# Interface mutations in a nanobody against a Eubacteriales thioesterase domain-containing protein

The starting design was a 119-residue nanobody (VHH) that sat mainly on loops of its target, a thioesterase domain-containing protein from Eubacteriales. All structures and binding effects were computed rather than measured, and may be mistaken.

Target sequence: MDKAQEEKLEQGRRRLSKDAFARLLGIEITGMRPGYASAVMKVTPDLLNGAGVTHGSAVFALADLVFAAASNSHGITALALNVNINFIKATTVGAVLTAVAHEDNLTRKTGIYRLEVRDENGDLVAVAQGLAYRRNH

Starting nanobody: QVQLQESGGGLVQPGGSLRLSCAASGFTLSDYYLSWVRQAPGEGREWVSTILARSGKTYYADSVKGRFTIARDNVKNTLYLLMDSLKSDDTAVYYCARISLDIPPKFYWGQGTQVTVSS

Modelled complex:
């Protein structure tokens, strides 16, 4: 990876580290490279619904963060157009969720990403597809 | 068949203590996430505490942390909630729950036991 690419990735990491919503949820980026990102989130009591199950919105927020990181890893602002998510397994407090984003396709104007969330045992918690619009000039 | 039966509720003065029991049948407690959830009159259900499958790690809502203790006895197949320093805000029906993390998630609930904290 050349120096210009590293600078663009480092700028993205700094921007994401300032994300107040990610900080509120306790999401930490664990990897980021062109078209790829990974992150981890520990399920705290604040992320549970009244029945003691992780809010689907918290799981979605984790998937969305790696989607944003991966889609914005190329030095071009990318905005989410669509995310379709399927929840595969429920989780509860104490779970450690890891998300990854993989770039499936990239064009001048669009990017398509596969998003997966897994628990600490490697079990699939959610799977999603994200479509990004790339704002190049 | 999965069954959960709560007991041990009652009337207690502020500052008092109670121990709730949840007798389980039809499954092994250590294989599942187990929770206490409570519901005050006219309110939605509020998560109180969870003990994790296998590891037995415990978690508490901020409102009860330091005052309540969740525990399980795998020999008796019974879940407990030890409640100390009770406050009027703790007045509620308390439910024992098994959370099956299937798709969709399934909840097995007991009938509940009333806890009333009143001076």
């Amino acid at each position: 990876m050349d120096k210009a690419q590293e600078e663009k990735l480092e700028q993205g990491r700094r921007r994401l580290s300032k994300d107040a919503f990610a900080r509120l949820l306790g999401i930490e980026i664990t990897g980021m490279r062109p078209g790829y990102a990974s992150a981890v989130m520990k399920v705290t009591p604040d992320l549970l619904n009244g029945a003691g199950v992780t809010h689907g919105s918290a799981v979605f927020a984790l998937a969305d963060l790696v989607f944003a990181a991966a889609s914005n890893s190329h030095g071009i602002t990318a905005l989410a157009l669509n995310v379709n998510i399927n929840f595969i397994k429920a989780t509860t407090v104490g779970a450690v969720l890891t998300a990854v984003a993989h770039e499936d396709n990239l064009t001048r104007k669009t990017g398509i990403y596969r998003l997966e969330v897994r628990d600490e045992n490697g079990d699939l918690v959610a799977v999603a597809q994200g479509l990004a619009y790339r704002r190049n000039h | 068949q999965v069954q959960l039966q709560e007991s041990g509720g009652g009337l207690v003065q502020p500052g008092g203590s109670l121990r709730l029991s949840c007798a389980a049948s039809g499954f092994t407690l250590s294989d599942y996430y187990l929770s206490w959830v409570r519901q005050a009159p006219g309110e939605g259900r509020e998560w109180v505490s969870t003990i994790l499958a296998r590891s037995g790690k415990t978690y508490y809502a901020d409102s009860v942390k330091g005052r309540f203790t969740i525990a399980r006895d795998n020999v008796k197949n019974t879940l407990y909630l030890l409640m100390d320093s009770l406050k009027s805000d703790d007045t509620a029906v308390y439910y024992c729950a098994r959370i099956s993390l299937d798709i969709p998630p399934k909840f097995y609930w007991g009938q509940g036991t009333q806890v009333t904290v009143s001076s």

Residues are numbered sequentially along each chain, not by an antibody scheme. The binder's framework residues V37, W47 and W109 met the target loop spanning P45 to V53, while its three complementarity-determining regions (CDRs) covered target I88 to G94. Each mutant was compared with its parent, the best design up to that point.

## CDR3 and the target segment around A90

In D102W+P105K, the original aspartate had no steady target contact and the proline rested on target A90. By the model's reckoning, this mutant was a weaker binder than the parent. It could not be placed reliably, but losing proline's rigidity may have unsettled CDR3.

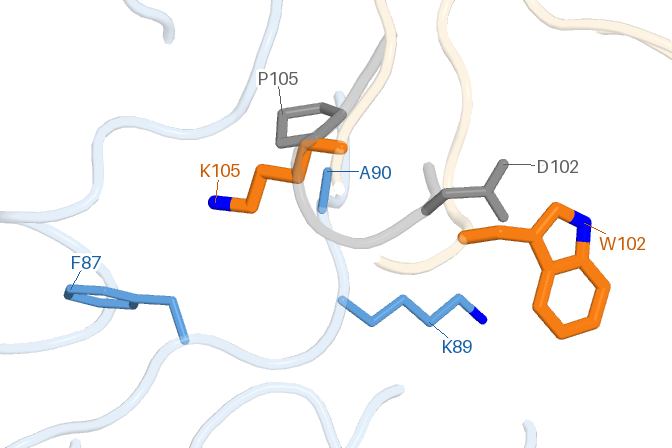
P105K and D102W near target F87, K89 and A90, with old side chains gray, new ones orange and target residues blue. Throughout, dashed lines are the polar contacts of just the one model drawn; some don't hold up in repeat predictions, and the text doesn't count them.

Y59A+D102N+I103L changed a tyrosine lying on target V93 and G94, the free aspartate, and an isoleucine against target I88. The predicted outcome was a loss of affinity. No dependable pose emerged, although removing the aromatic ring was a plausible cause.

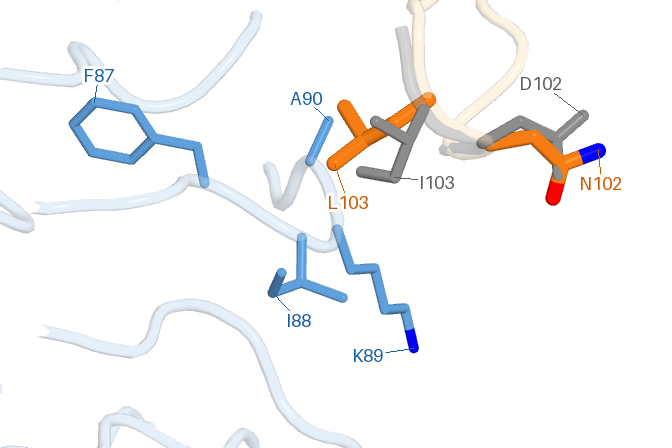
I103L and D102N beside target F87 to A90.

D102R+I103V replaced the same aspartate and the isoleucine on target I88. It probably left the binder holding the target more tightly, according to the prediction, and became the parent. V103 packed against target F87, I88 and K89, while R102 grazed target I88 to A90. The smaller valine may have fitted better, but the two effects were not separated.

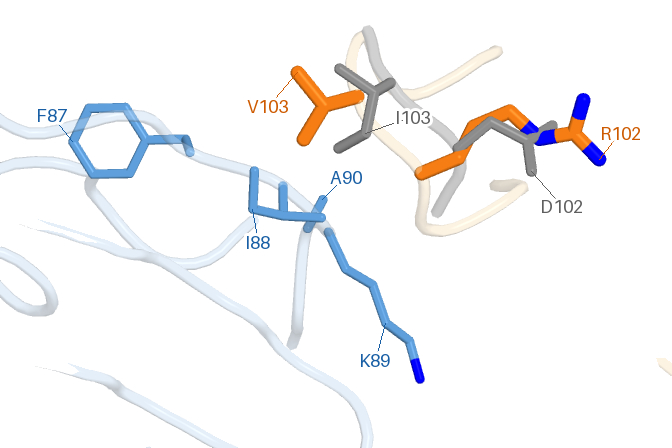
I103V and D102R beside target F87 to A90.

## The CDRs along target I88 to G94

T50Y+Y59N+I99L altered a threonine on target V93, the tyrosine on target V93 and G94, and an isoleucine brushing target A51 to V53. The mutant was expected to bind far less avidly than the parent. Its placement was uncertain; crowding at position 50 and lost ring packing at 59 were possible explanations.

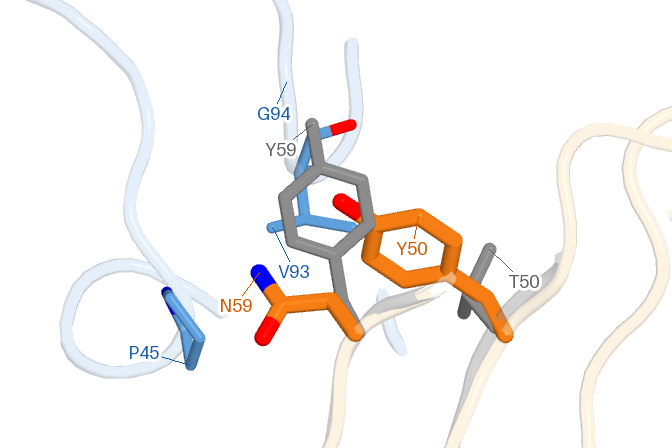
T50Y and Y59N, laid onto the parent's pose, near target P45, V93 and G94.

Of the residues replaced in Y33H+L34M+R54K, only Y33 had a steady contact, with target T92. The binder bearing these mutations was predicted to engage the target more tightly than the parent, and all three were carried forward. H33 still lay on target T92, and M34 and K54 stayed off the interface, so the contacts did not explain the gain.

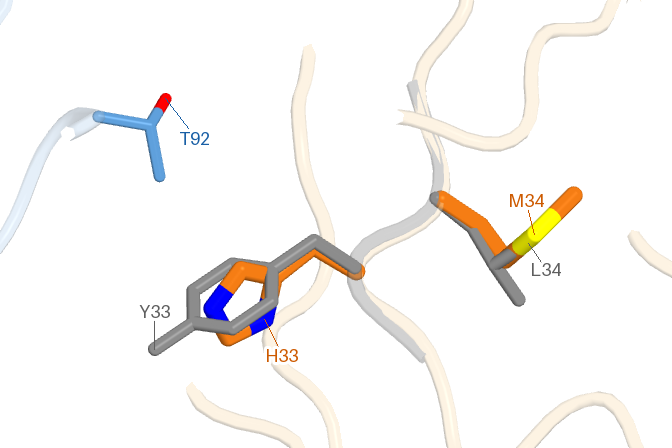
Y33H and L34M with target T92.

G56D+R102G changed a glycine outside the interface and an arginine that grazed target A90. For modelled binding, the pair was harmful. D56 found no partner and G102 only brushed target K89. Glycine may have made CDR3 too flexible.

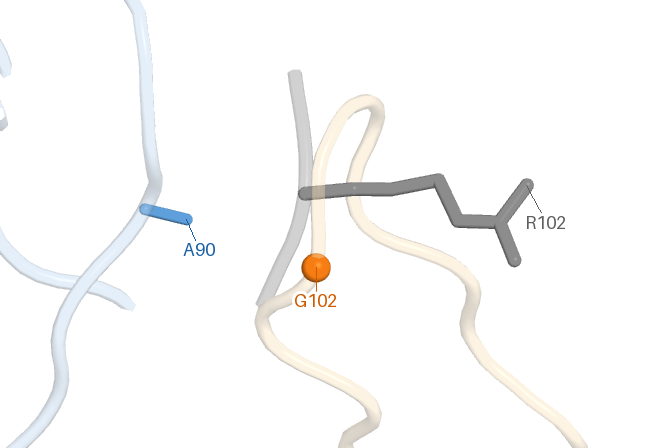
R102G near target A90.

Y59S+V103Y replaced the tyrosine on target V93 and G94 and the valine on target F87 to K89. The model rated this mutant a much weaker binder than the parent. It gave no trustworthy pose, perhaps because serine covered too little surface or tyrosine was too bulky for position 103.

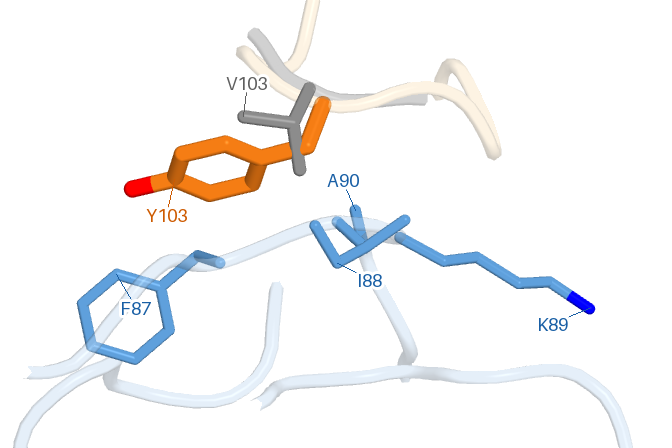
V103Y beside target F87 to A90.

H33Y+S55T+K57A reverted the histidine on target T92 and changed two CDR2 residues without steady contacts. A large loss of affinity was predicted. Y33 still met target T92, and T55 and A57 remained unengaged, leaving the cause unclear. The result fitted a preference for histidine at 33, though the CDR2 mutations could have contributed.

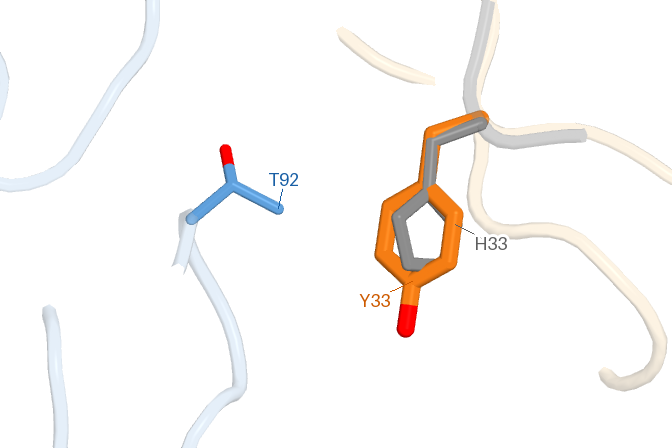
H33Y against target T92.

In I99S+P105I+F107M, the isoleucine had skimmed target A51 to V53, the proline had rested on target V53 and A90, and the phenylalanine on target A51 and V53. As computed, the mutations probably left the binder holding much less tightly. S99 grazed target V53, I105 kept only target A90, and M107 retained both partners. Binder V37 and W109 gained contact with target A51, but binder L101 lost target T91, suggesting that CDR3 had shifted.

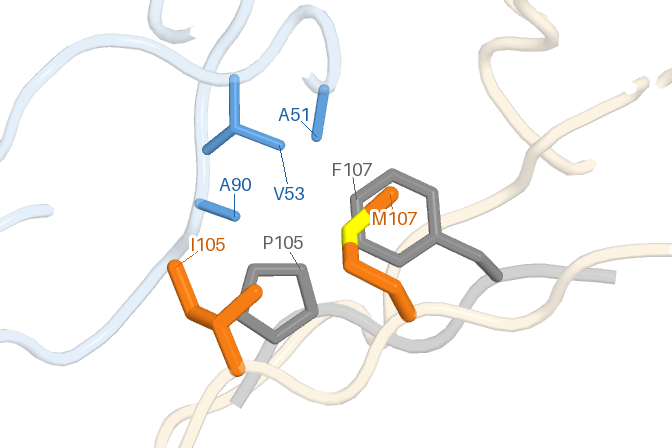
P105I and F107M with target A51, V53 and A90.

## CDR2 and the target surface around V93

L52R+G56D+S100D replaced a leucine in slight contact with target T92 and V93 and two residues off the interface. The mutant was predicted to bind more avidly than the parent, and took its place. R52 hydrogen-bonded to the backbone of target V93, lay against target G94 and formed a salt bridge with target E120. Binder W47 also reached target V93. Arginine's long, charged side chain was a plausible source of the gain, although indirect effects of the noncontacting D56 and D100 were not excluded.

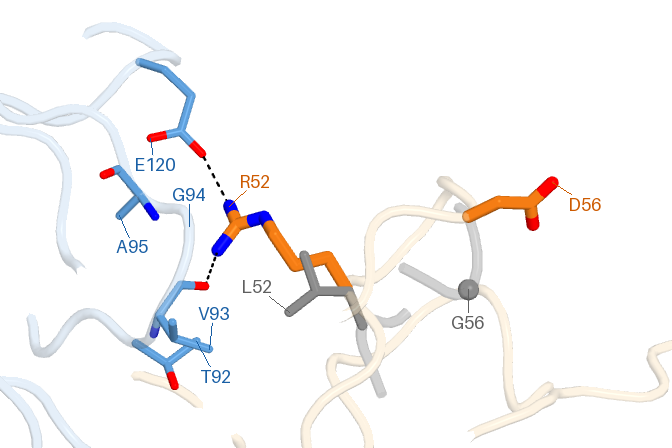
L52R and G56D near target T92 to A95 and E120.

T50G+R52N+F107L changed the threonine on target V93, the arginine linked to target V93, G94 and E120, and the phenylalanine on target A51 and V53. In the model, this binder engaged the target less tightly than the parent. N52 kept only the backbone hydrogen bond, G50 lost contact and L107 made only glancing contact. New packing by binder I99 on target G52 and binder W109 on target A51 apparently did not compensate.

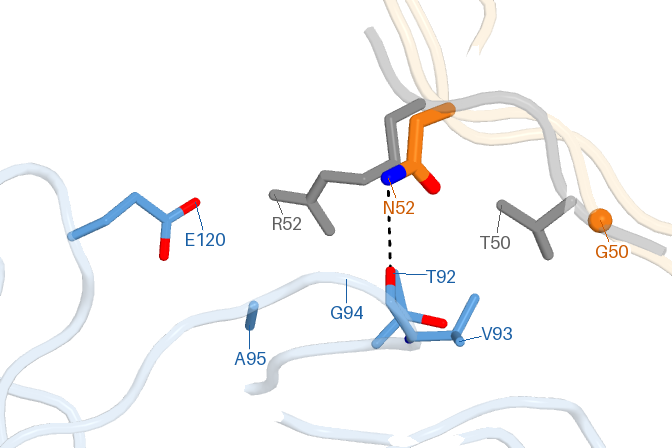
R52N and T50G near target T92 to A95 and E120.

T50I+R52M+L101Q altered the same threonine and arginine, together with a leucine spanning target A90 to T92. For predicted binding, the combination was very harmful. I50 stayed on target V93, M52 merely brushed target T92 and V93, and Q101 lay against target K89 and A90. Binder W109 gained target A51, while binder W47 and Y59 lost target V93 and G94, respectively. Both the missing polar bonds at 52 and the polar replacement for leucine may have mattered.

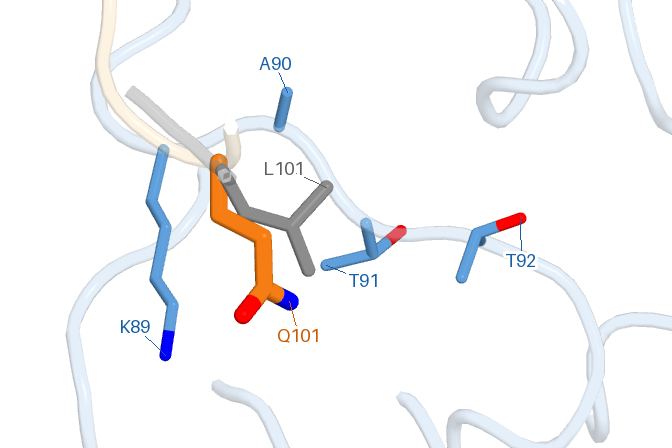
L101Q beside target K89 to T92.

R52K+S55T+P104I replaced the arginine paired with target E120 and two noncontacting residues. By the model's estimate, the mutant was a weaker binder than the parent. K52 touched target T92 and kept the hydrogen bond to target V93 but formed no salt bridge, suggesting that positive charge alone was insufficient. Binder R102 gained a backbone hydrogen bond with target A90, whereas binder W47 lost target V93 and binder V103 lost target K89.

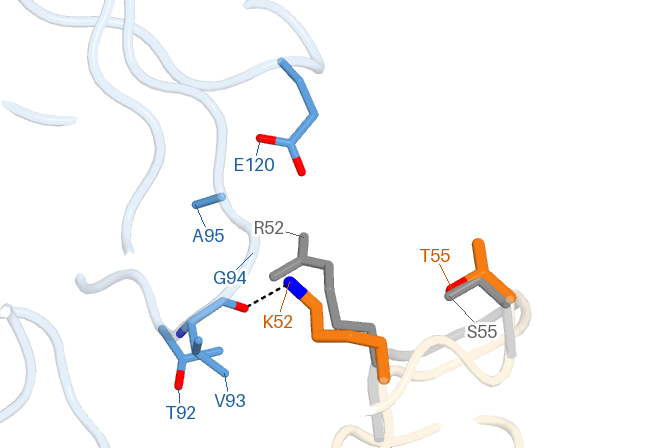
R52K and S55T near target T92 to A95 and E120.

## CDR2 and the tip of CDR3

T50D+Y59R+R102L changed two residues on target V93, the tyrosine also covering target G94, and the arginine grazing target A90. The computed outcome was a large loss of affinity. No pose could be assigned with confidence, but placing charges against a hydrophobic valine was plausibly costly.

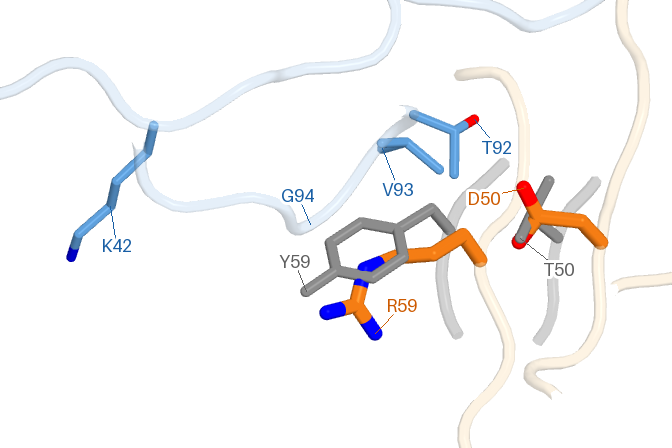
Y59R and T50D near target K42 and T92 to G94.

R52M+V103I+F107L replaced the arginine bridging to target E120, the valine on target I88 and K89, and the phenylalanine on target A51 and V53. The prediction was that these mutations probably loosened binding. I103 spread across target F87 to A90, but M52 only skimmed target V93, L107 only skimmed target A51, and binder W47 lost target V93. These losses seemed to outweigh any benefit at 103.

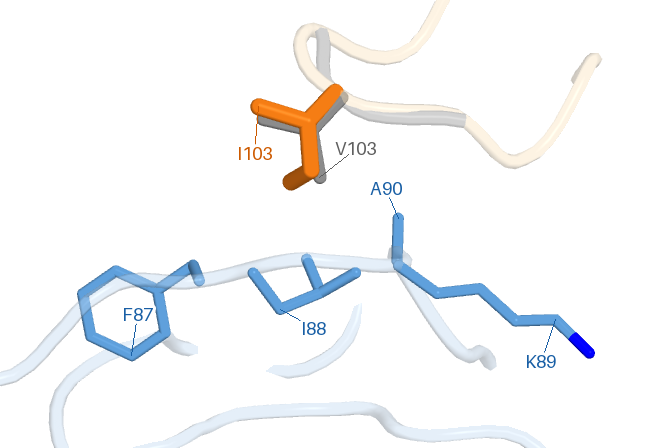
V103I beside target F87 to A90.

R52N+R102N+V103I changed the arginine bridging to target E120, the one grazing target A90, and the valine on target I88 and K89. The mutant was expected to bind less avidly than the parent. N52 retained only the backbone hydrogen bond, N102 had no steady contact, and I103 kept valine's partners. Binder W47 again lost target V93. The absent salt bridge was a likely contributor, as in every mutant that replaced R52.

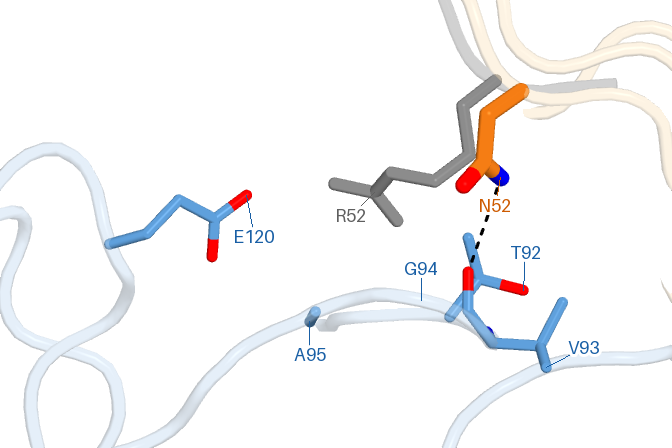
R52N near target T92 to A95 and E120.

## The interface as a whole

The best design carried Y33H+L34M+L52R+R54K+G56D+S100D+D102R+I103V. It was predicted to bind far better than the starting nanobody, with an interface modelled at moderate confidence.

Final nanobody: QVQLQESGGGLVQPGGSLRLSCAASGFTLSDYHMSWVRQAPGEGREWVSTIRAKSDKTYYADSVKGRFTIARDNVKNTLYLLMDSLKSDDTAVYYCARIDLRVPPKFYWGQGTQVTVSS

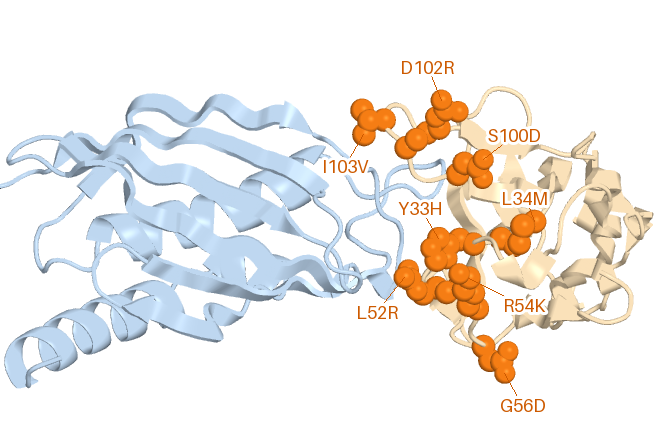
The final complex, with the target pale blue, the binder pale orange and side chains that differ from the start as orange spheres.

No mutation was tested alone, so preferences at individual positions remained inferences. In CDR2, the predictions favored arginine at 52, reaching both target E120 and the backbone of target V93, with a small, uncharged threonine at 50 and an aromatic tyrosine at 59 covering that valine. In CDR1 they favored histidine at 33, against target T92. In CDR3 they favored hydrophobic L101, compact V103, rigid P105 and aromatic F107, along with arginine at 102 despite its scant contact. Framework W47, never varied, lay across target P45, L48, G52 and V93 and shared a backbone hydrogen bond with target G50.

The predictions disfavored combinations that exchanged R52 for lysine, asparagine or methionine, replaced T50, put a bulky ring at 103, or gave up L101, P105 or F107. They also argued against replacing Y59, since every mutant that did so lacked a reliable pose.